# Reading a nanobody interface with ClpS

The target is the bacterial ATP-dependent Clp protease adapter protein ClpS.

Target sequence: MPNDPEEKEGRQGDLATERERKVEKARRYKVVFHNDDYTTMEFVVLVLMKFFHRTETEATHIMLSVHHRGHGVAGVYTKDVAETKVAQVQDFAKEHGMPLRLTAEPE

Starting nanobody, numbered sequentially along the chain: EVQLVESGGRLVRTGGSLRLSCAASGFTVNSAFMGWFRQAPGKEREVVAAIMRGRDFTYHADFVKGRFTISRDNAKNTVYLQMNSLKPEDTAVYYCAALIFISSLEVKFYWGQGTQVTVSS

The predicted pose of the binder on its target:
């Protein structure tokens, strides 16, 4: 027999809401760099090292992927962290006259 | 052959100043991304400052902003790091680096040997 409908329904609703919040917070988001004709390759390397803590080798490989394949993944984070990094980097790029575009995309 | 030779690292007191030099050969510093990096014991190498090729665009890490200045002297094919208001946490081996574009498919980082900067209390 199922438990008390009021208790079960209330607890199931609360658990589903908490599970949805946990899943949403734990959901992995990739930060994707997109190629453009004006952002310099060395600026992309600098950003990857500064904001994503990539080694020079990793940053160079990701930069070449952006240049030749049109996009590259800088890292994978929770949604809030990925969105924060996108905002920080785009502000930094704007400050330095680069039209660099990043997105935070579900993995 | 590409070579980068750092010089100028030494022991200085807190609050002191120091200028590091990076003499380059085998390429023109104006045609490369040039940077200063540092590595303290037990830490990962981190970017300190950079200067873009063919431009006066410079970048300085937040932890050195207002204190350190990167510059380029094309006539001497040399990059400098002027370091002011030095703190003990600036103690590290400082490396000059160049990102050189060999072709559209090939890029290489070149590193100098490093120069030790020690900032005493």
């Amino acid at each position: 027999m199922p438990n008390d409908p009021e208790e079960k329904e209330g607890r199931q609703g609360d658990l589903a809401t908490e599970r949805e919040r946990k899943v949403e917070k734990a959901r992995r988001y990739k930060v994707v760099f997109h190629n453009d004709d004006y952002t310099t390759m060395e600026f992309v390397v600098l950003v990857l090292m500064k904001f994503f803590h990539r080694t020079e080798t990793e940053a160079t490989h990701i930069m070449l992927s952006v240049h030749h394949r049109g996009h590259g993944v800088a890292g994978v984070y929770t949604k809030d962290v990925a969105e924060t990094k996108v905002a920080q980097v785009q502000d930094f790029a704007k400050e330095h006259g680069m039209p660099l575009r990043l997105t935070a995309e579900p993995e | 052959e590409v070579q980068l030779v750092e010089s100028g690292g030494r022991l200085v007191r807190t609050g002191g100043s120091l200028r590091l030099s990076c003499a380059a050969s085998g390429f023109t510093v104006n045609s490369a991304f040039m940077g200063w990096f540092r590595q303290a014991p037990g830490k990962e190498r981190e970017v300190v400052a950079a200067i873009m090729r063919g431009r006066d665009f410079t970048y300085h890490a937040d932890f050195v902003k207002g204190r350190f200045t990167i510059s380029r002297d094309n006539a001497k094919n040399t990059v400098y790091l002027q370091m002011n208001s030095l703190k003990p946490e600036d103690t590290a081996v400082y490396y000059c680096a160049a990102l050189i574009f060999i072709s559209s498919l090939e890029v290489k980082f070149y590193w100098g040997q490093g120069t030790q900067v020690t900032v005493s209390s």

All structures here are computer models, and the effects on binding are predicted from them rather than measured.

## 1. M52A

Q: Does M52A reduce how well the binder holds onto the target?

A: Yes, the predicted hold is reduced. In the starting design, M52 in CDR2 rests against target E42 and F43. Alanine has far less reach, and the variant cannot be placed reliably on the target, so its contacts are unknown. The starting design is kept.

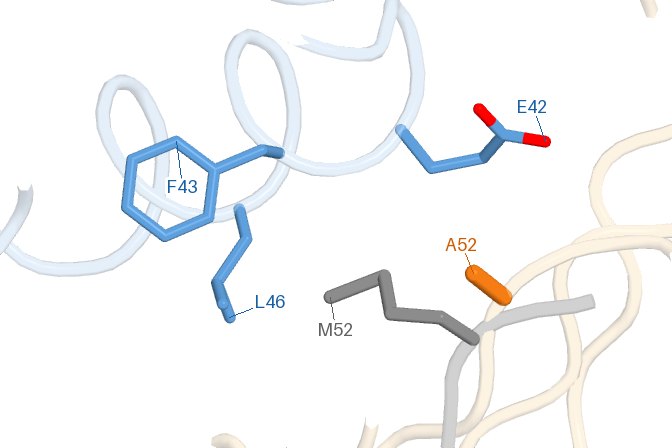
M52A beside target E42, F43 and L46, with the old side chain gray, the new one orange and target residues blue. In every panel, a dashed line is a polar contact in that particular model; only those that persist from model to model count as bonds in the text.

## 2. S104G

Q: Would you rate S104G as positive, negative or null for affinity?

A: Null, according to the prediction. S104 in CDR3 makes a backbone hydrogen bond to target H68, while glycine keeps no consistent contact. That bond therefore seems to contribute little here. Serine stays.

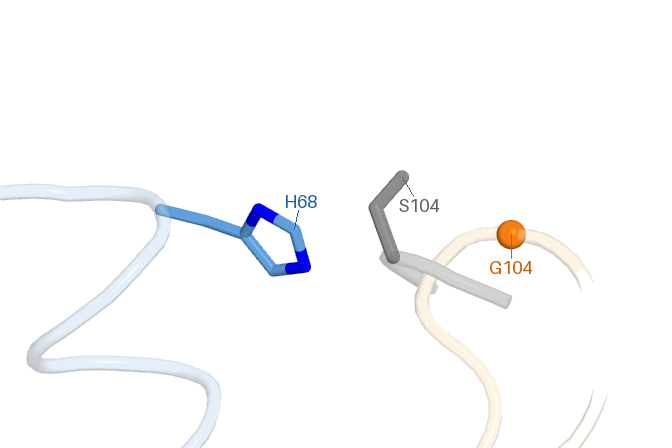
S104G beside target H68.

## 3. L105R

Q: How is binding affected by L105R?

A: Positively, in the model. Both leucine and arginine at this CDR3 position lie against target H68, so the contacts alone do not explain the gain. Arginine may preserve the packing with its long stem while offering a tip better suited to water. L105R is carried forward.

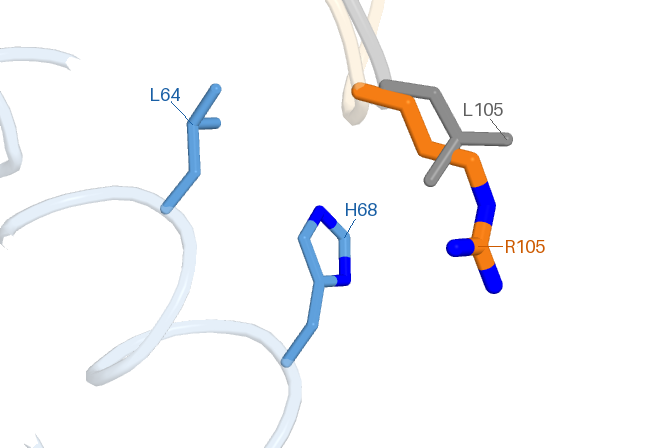
L105R with target L64 and H68.

## 4. M52A/F57I

Q: Were the binder to carry M52A/F57I, how would it fare relative to the best design so far?

A: It is predicted to fare far worse. In CDR2, M52 meets target E42 and F43, and F57 meets target F43 and H96. Shrinking both plausibly strips too much cover from F43, but no dependable binding arrangement emerges to confirm this. The pair is dropped.

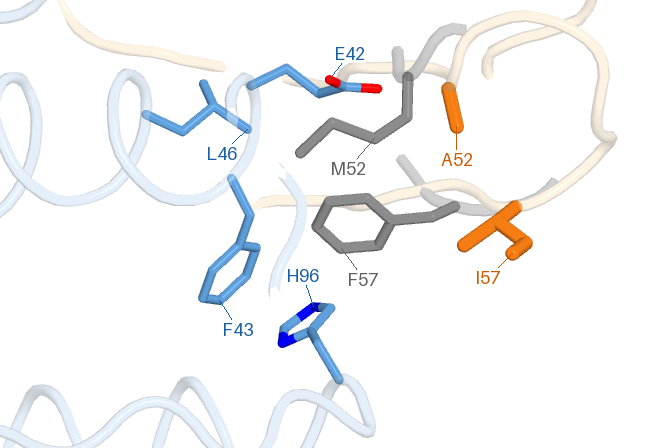
M52A/F57I with target E42, F43, L46 and H96.

## 5. F109Q

Q: Does F109Q loosen the binder's grip?

A: Yes, the computed grip is much weaker. F109 in CDR3 lays its ring against target V45, M49 and E56. Flexible, polar glutamine is probably a poor substitute on this partly greasy surface, and the variant's position on the target becomes uncertain. F109 stays.

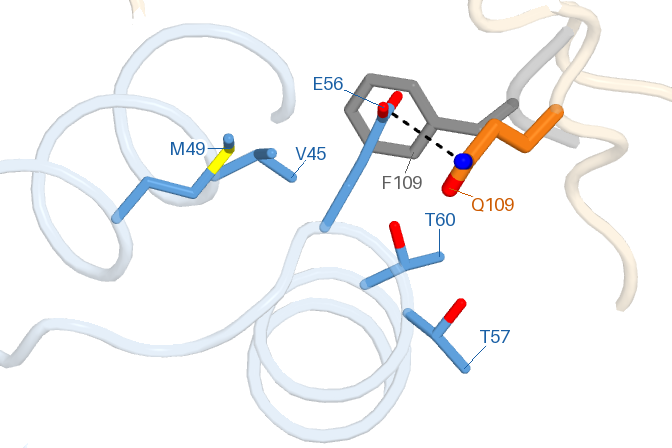
F109Q with target V45, M49, E56, T57 and T60.

## 6. F109I

Q: Is F109I positive, negative or null for affinity?

A: Strongly negative, by prediction. Isoleucine is hydrophobic, yet putting it in place of the ring that touches target V45, M49 and E56 again leaves no trustworthy complex. Greasiness alone seems insufficient, and the site may need a large, flat side chain. The mutation is set aside.

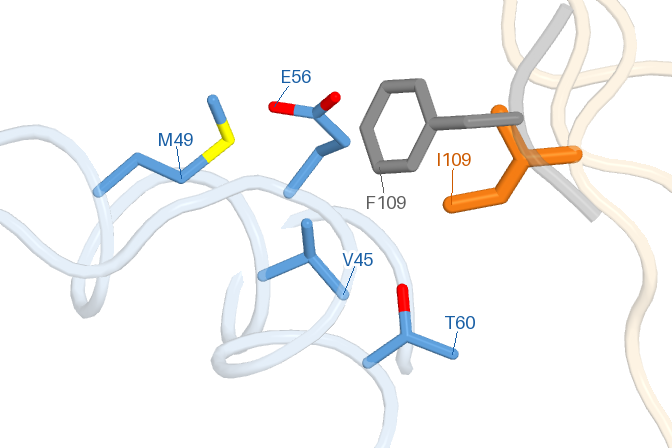
F109I with target V45, M49, E56 and T60.

## 7. M52D

Q: What does M52D do to binding?

A: It sharply lowers predicted binding. Binder M52 lies against target E42 and F43, so aspartate would bring a negative charge close to a glutamate and a nonpolar ring. Repulsion and lost packing are plausible causes, though the variant's own contacts are unresolved. It is not kept.

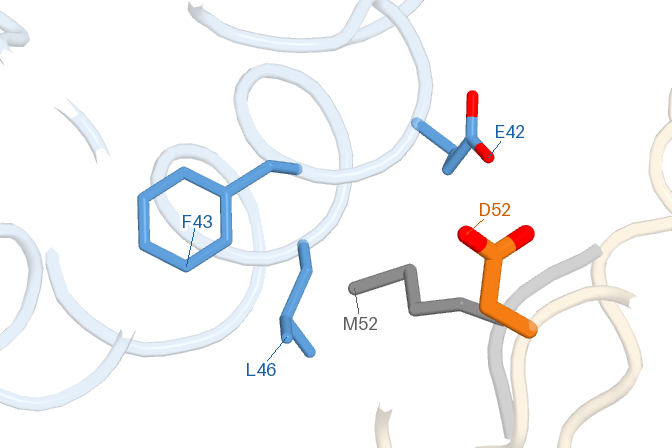
M52D laid onto the earlier design's pose, with target E42, F43 and L46.

## 8. V107Q

Q: How would a binder with V107Q compare with the best design so far?

A: It is expected to be far worse. V107 in CDR3 sits against target T60 and M63 on a helix. Glutamine is longer and needs hydrogen-bond partners, which may suit this spot poorly. The model finds no convincing placement for the variant, and valine stays.

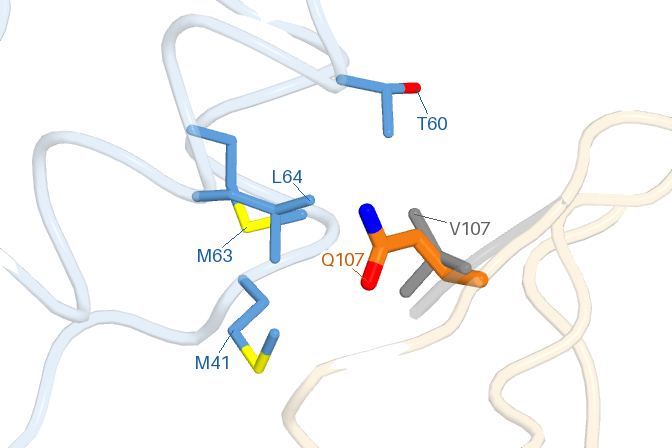
V107Q laid onto the earlier design's pose, with target M41, T60, M63 and L64.

## 9. R53S

Q: Does R53S weaken the hold on the target?

A: No, the predicted hold is about the same. R53 in CDR2 forms a salt bridge with target E42, whereas serine hydrogen-bonds to that residue, including through the backbone. One polar link apparently substitutes for another, even though binder W111 loses its hydrogen bond to target E56. R53 is retained.

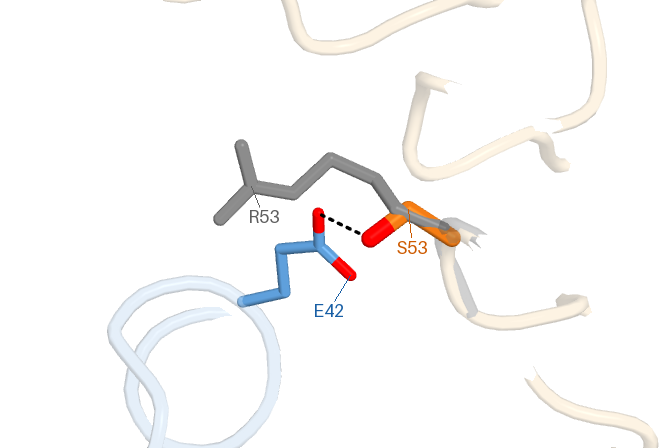
R53S beside target E42.

## 10. F109W

Q: How would you rate F109W for affinity: positive, negative or null?

A: Positive, the model suggests. Binder F109 touches target V45, M49 and E56. Tryptophan still leans on E56, and adds hydrogen bonds to that residue's backbone and to target T60. Given the glutamine and isoleucine variants, the useful combination appears to be a broad ring that can also donate a hydrogen bond.

The surroundings shift too. Framework R45 and D62 gain salt bridges to target E56 and K50, respectively. Binder L99 eases away from target V45 and binder V107 from target T60, while binder W111 loses its hydrogen bond to target E56. F109W is carried forward alongside L105R.

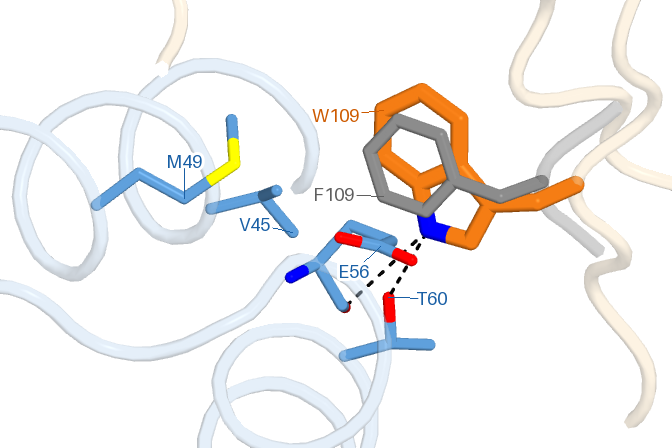
F109W with target V45, M49, E56 and T60.

## 11. Y59F

Q: How is binding affected by Y59F?

A: Hardly at all, as modelled. Either ring at this CDR2 position rests on target L46 and K50, which suggests that the ring does the work and the hydroxyl is dispensable. Y59 stays.

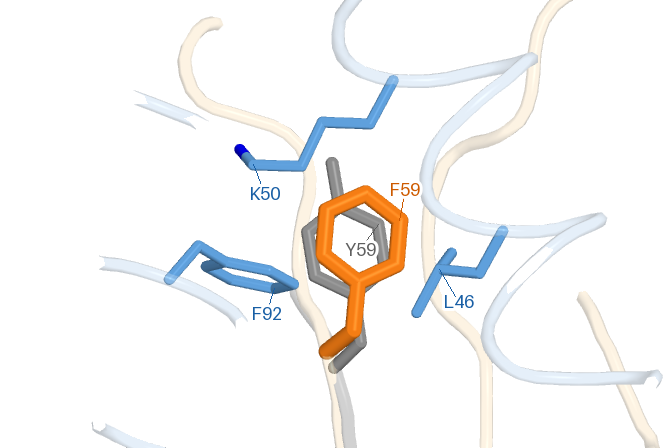
Y59F with target L46, K50 and F92.

## 12. R105Q

Q: Were the binder to carry R105Q, where would it stand against the best design so far?

A: About level, by prediction. Binder R105 lies against target H68, which glutamine only grazes. Close packing there seems unnecessary, and the earlier gain over leucine may reflect polarity more than positive charge. Binder F33 also picks up contact with target L46. R105 is kept.

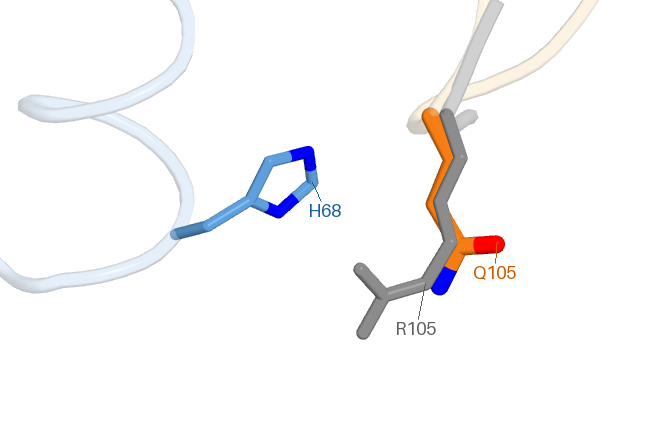
R105Q beside target H68.

## 13. L99Q

Q: Does L99Q reduce the binder's hold?

A: Yes, the predicted hold drops greatly. L99 in CDR3 now only brushes target V45 and T60. Glutamine makes similarly faint contact with these and with target E42 and M63, while binder V107 regains contact with target T60.

These contacts do not explain so large a loss. Leucine may support the loop's shape, or occupy a sheltered space where an amide lacks partners. L99 stays.

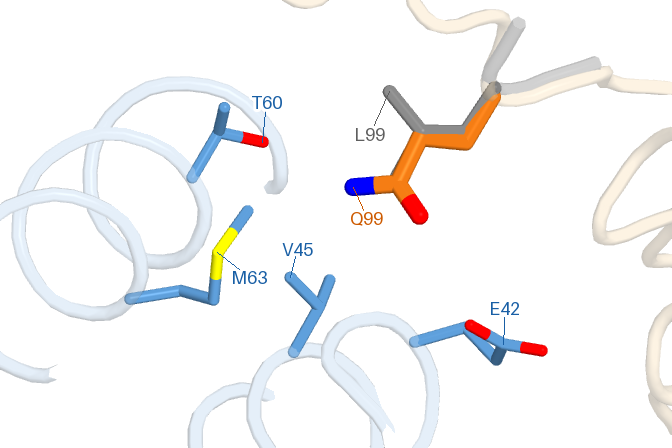
L99Q with target E42, V45, T60 and M63.

## 14. M52A/D56A

Q: Would you call M52A/D56A positive, negative or null for affinity?

A: Strongly positive, in the prediction. Binder M52 spans target E42, F43 and L46, while A52 touches only E42. Binder position 56, also in CDR2, makes no lasting target contact before or after.

Their neighbours rearrange. Binder F57 leaves target H96 and gains target E42 and L46, and binder R53 trades packing against E42 for a backbone hydrogen bond. Perhaps the small alanine makes room for F57, while removing aspartate reshapes the loop or eases repulsion from target E42.

M52A alone is unfavourable in the starting design, which also lacks L105R and F109W, and D56A is not tried alone. The gain therefore belongs to the pair in this setting, and both are carried forward.

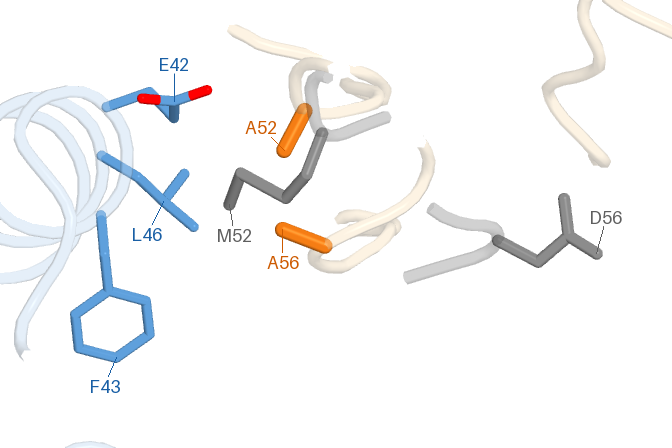
M52A/D56A with target E42, F43 and L46.

## 15. F101K

Q: How does binding respond to F101K?

A: Predicted binding falls steeply. F101 in CDR3 covers target M41 and E42, whereas lysine merely skims M41 and forms no salt bridge with E42. The backbone hydrogen bonds from binder R53 to target E42 and binder S104 to target H68 also disappear. The ring may help seat both loops, and it stays.

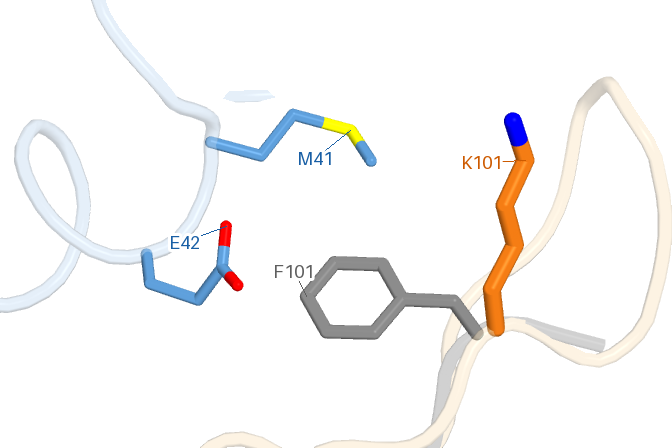
F101K with target M41 and E42.

## 16. F57S

Q: With F57S, how would the binder fare beside the best design so far?

A: Far worse, the model predicts. Binder F57 presses against target E42, F43 and L46, and serine maintains none of these contacts. Binder A52 loses its packing and R53 its backbone bond with target E42, while binder V107 parts from target L64. The ring appears to anchor more than its own patch, and it is retained.

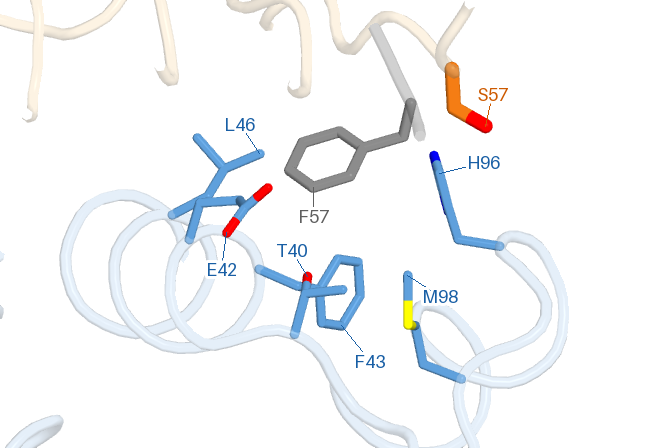
F57S with target T40, E42, F43, L46, H96 and M98.

## 17. A52P/S104I

Q: Does A52P/S104I lessen the grip on the target?

A: Yes, the computed grip is greatly reduced. Proline loses the contact that binder A52 makes with target E42, and isoleucine replaces binder S104's backbone bond to target H68 with a glancing touch. Binder F57 shifts from target E42 back to H96, and binder R53 loses its backbone bond to E42.

Proline may distort CDR2, but either mutation could be responsible. Neither is kept.

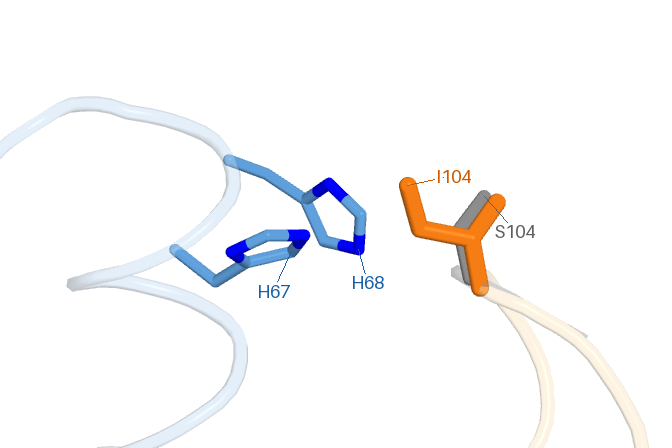
S104I with target H67 and H68.

## 18. F57Y

Q: Is the effect of F57Y on affinity positive, negative or null?

A: Negative, as computed. Binder F57 contacts target E42, F43 and L46. Tyrosine hydrogen-bonds to the backbone of target F43 and lies against F43, H96 and M98. Binder A52 also loses contact with target E42, and binder V107 with target L64. The hydroxyl seems to draw the ring out of a better seat, so F57 stays.

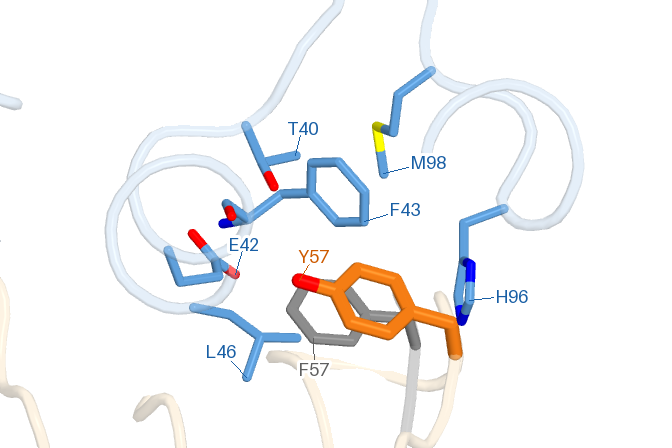
F57Y with target T40, E42, F43, L46, H96 and M98.

## What ClpS wants from a binder

The best design overall is variant 14, which carries M52A/D56A/L105R/F109W. It is predicted to bind far better than the start, with a confidently modelled interface.

Final sequence: EVQLVESGGRLVRTGGSLRLSCAASGFTVNSAFMGWFRQAPGKEREVVAAIARGRAFTYHADFVKGRFTISRDNAKNTVYLQMNSLKPEDTAVYYCAALIFISSREVKWYWGQGTQVTVSS

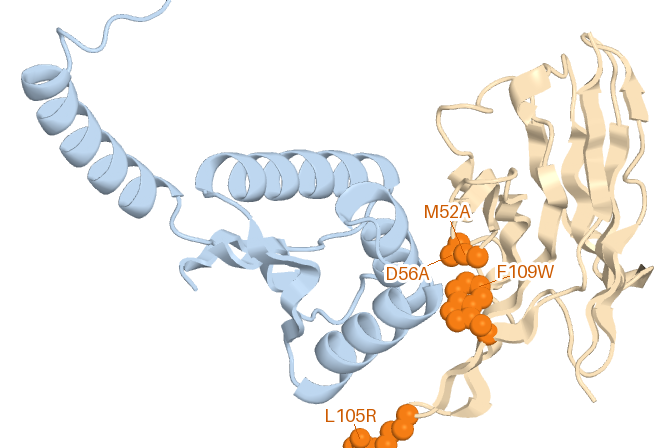
The whole final complex, with the target pale blue, the binder pale orange and side chains that differ from the start as orange spheres.

The predictions favor aromatic side chains against the target's helices. Binder F57 covers target E42, F43 and L46, binder F101 covers target M41 and E42, and binder W109 combines packing with hydrogen bonds around target E56 and T60. At binder position 59, tyrosine and phenylalanine serve about equally.

Around these rings, the predictions favor nonpolar L99 and V107 in the binder, and alanines at 52 and 56 taken together. Polar residues suit other binder sites: arginine or serine at 53, facing target E42, and arginine or glutamine at 105, near target H68. Framework R45 and D62 add modelled salt bridges, though no variant tests them directly.

The changes to avoid, by these predictions, are polar replacements at binder positions 57, 99, 101 and 107, loss of the ring at 109, and aspartate at 52. Even an added hydrogen bond can come at the expense of packing, as with tyrosine at 57, and the value of a small residue at 52 appears to depend on the rest of the design.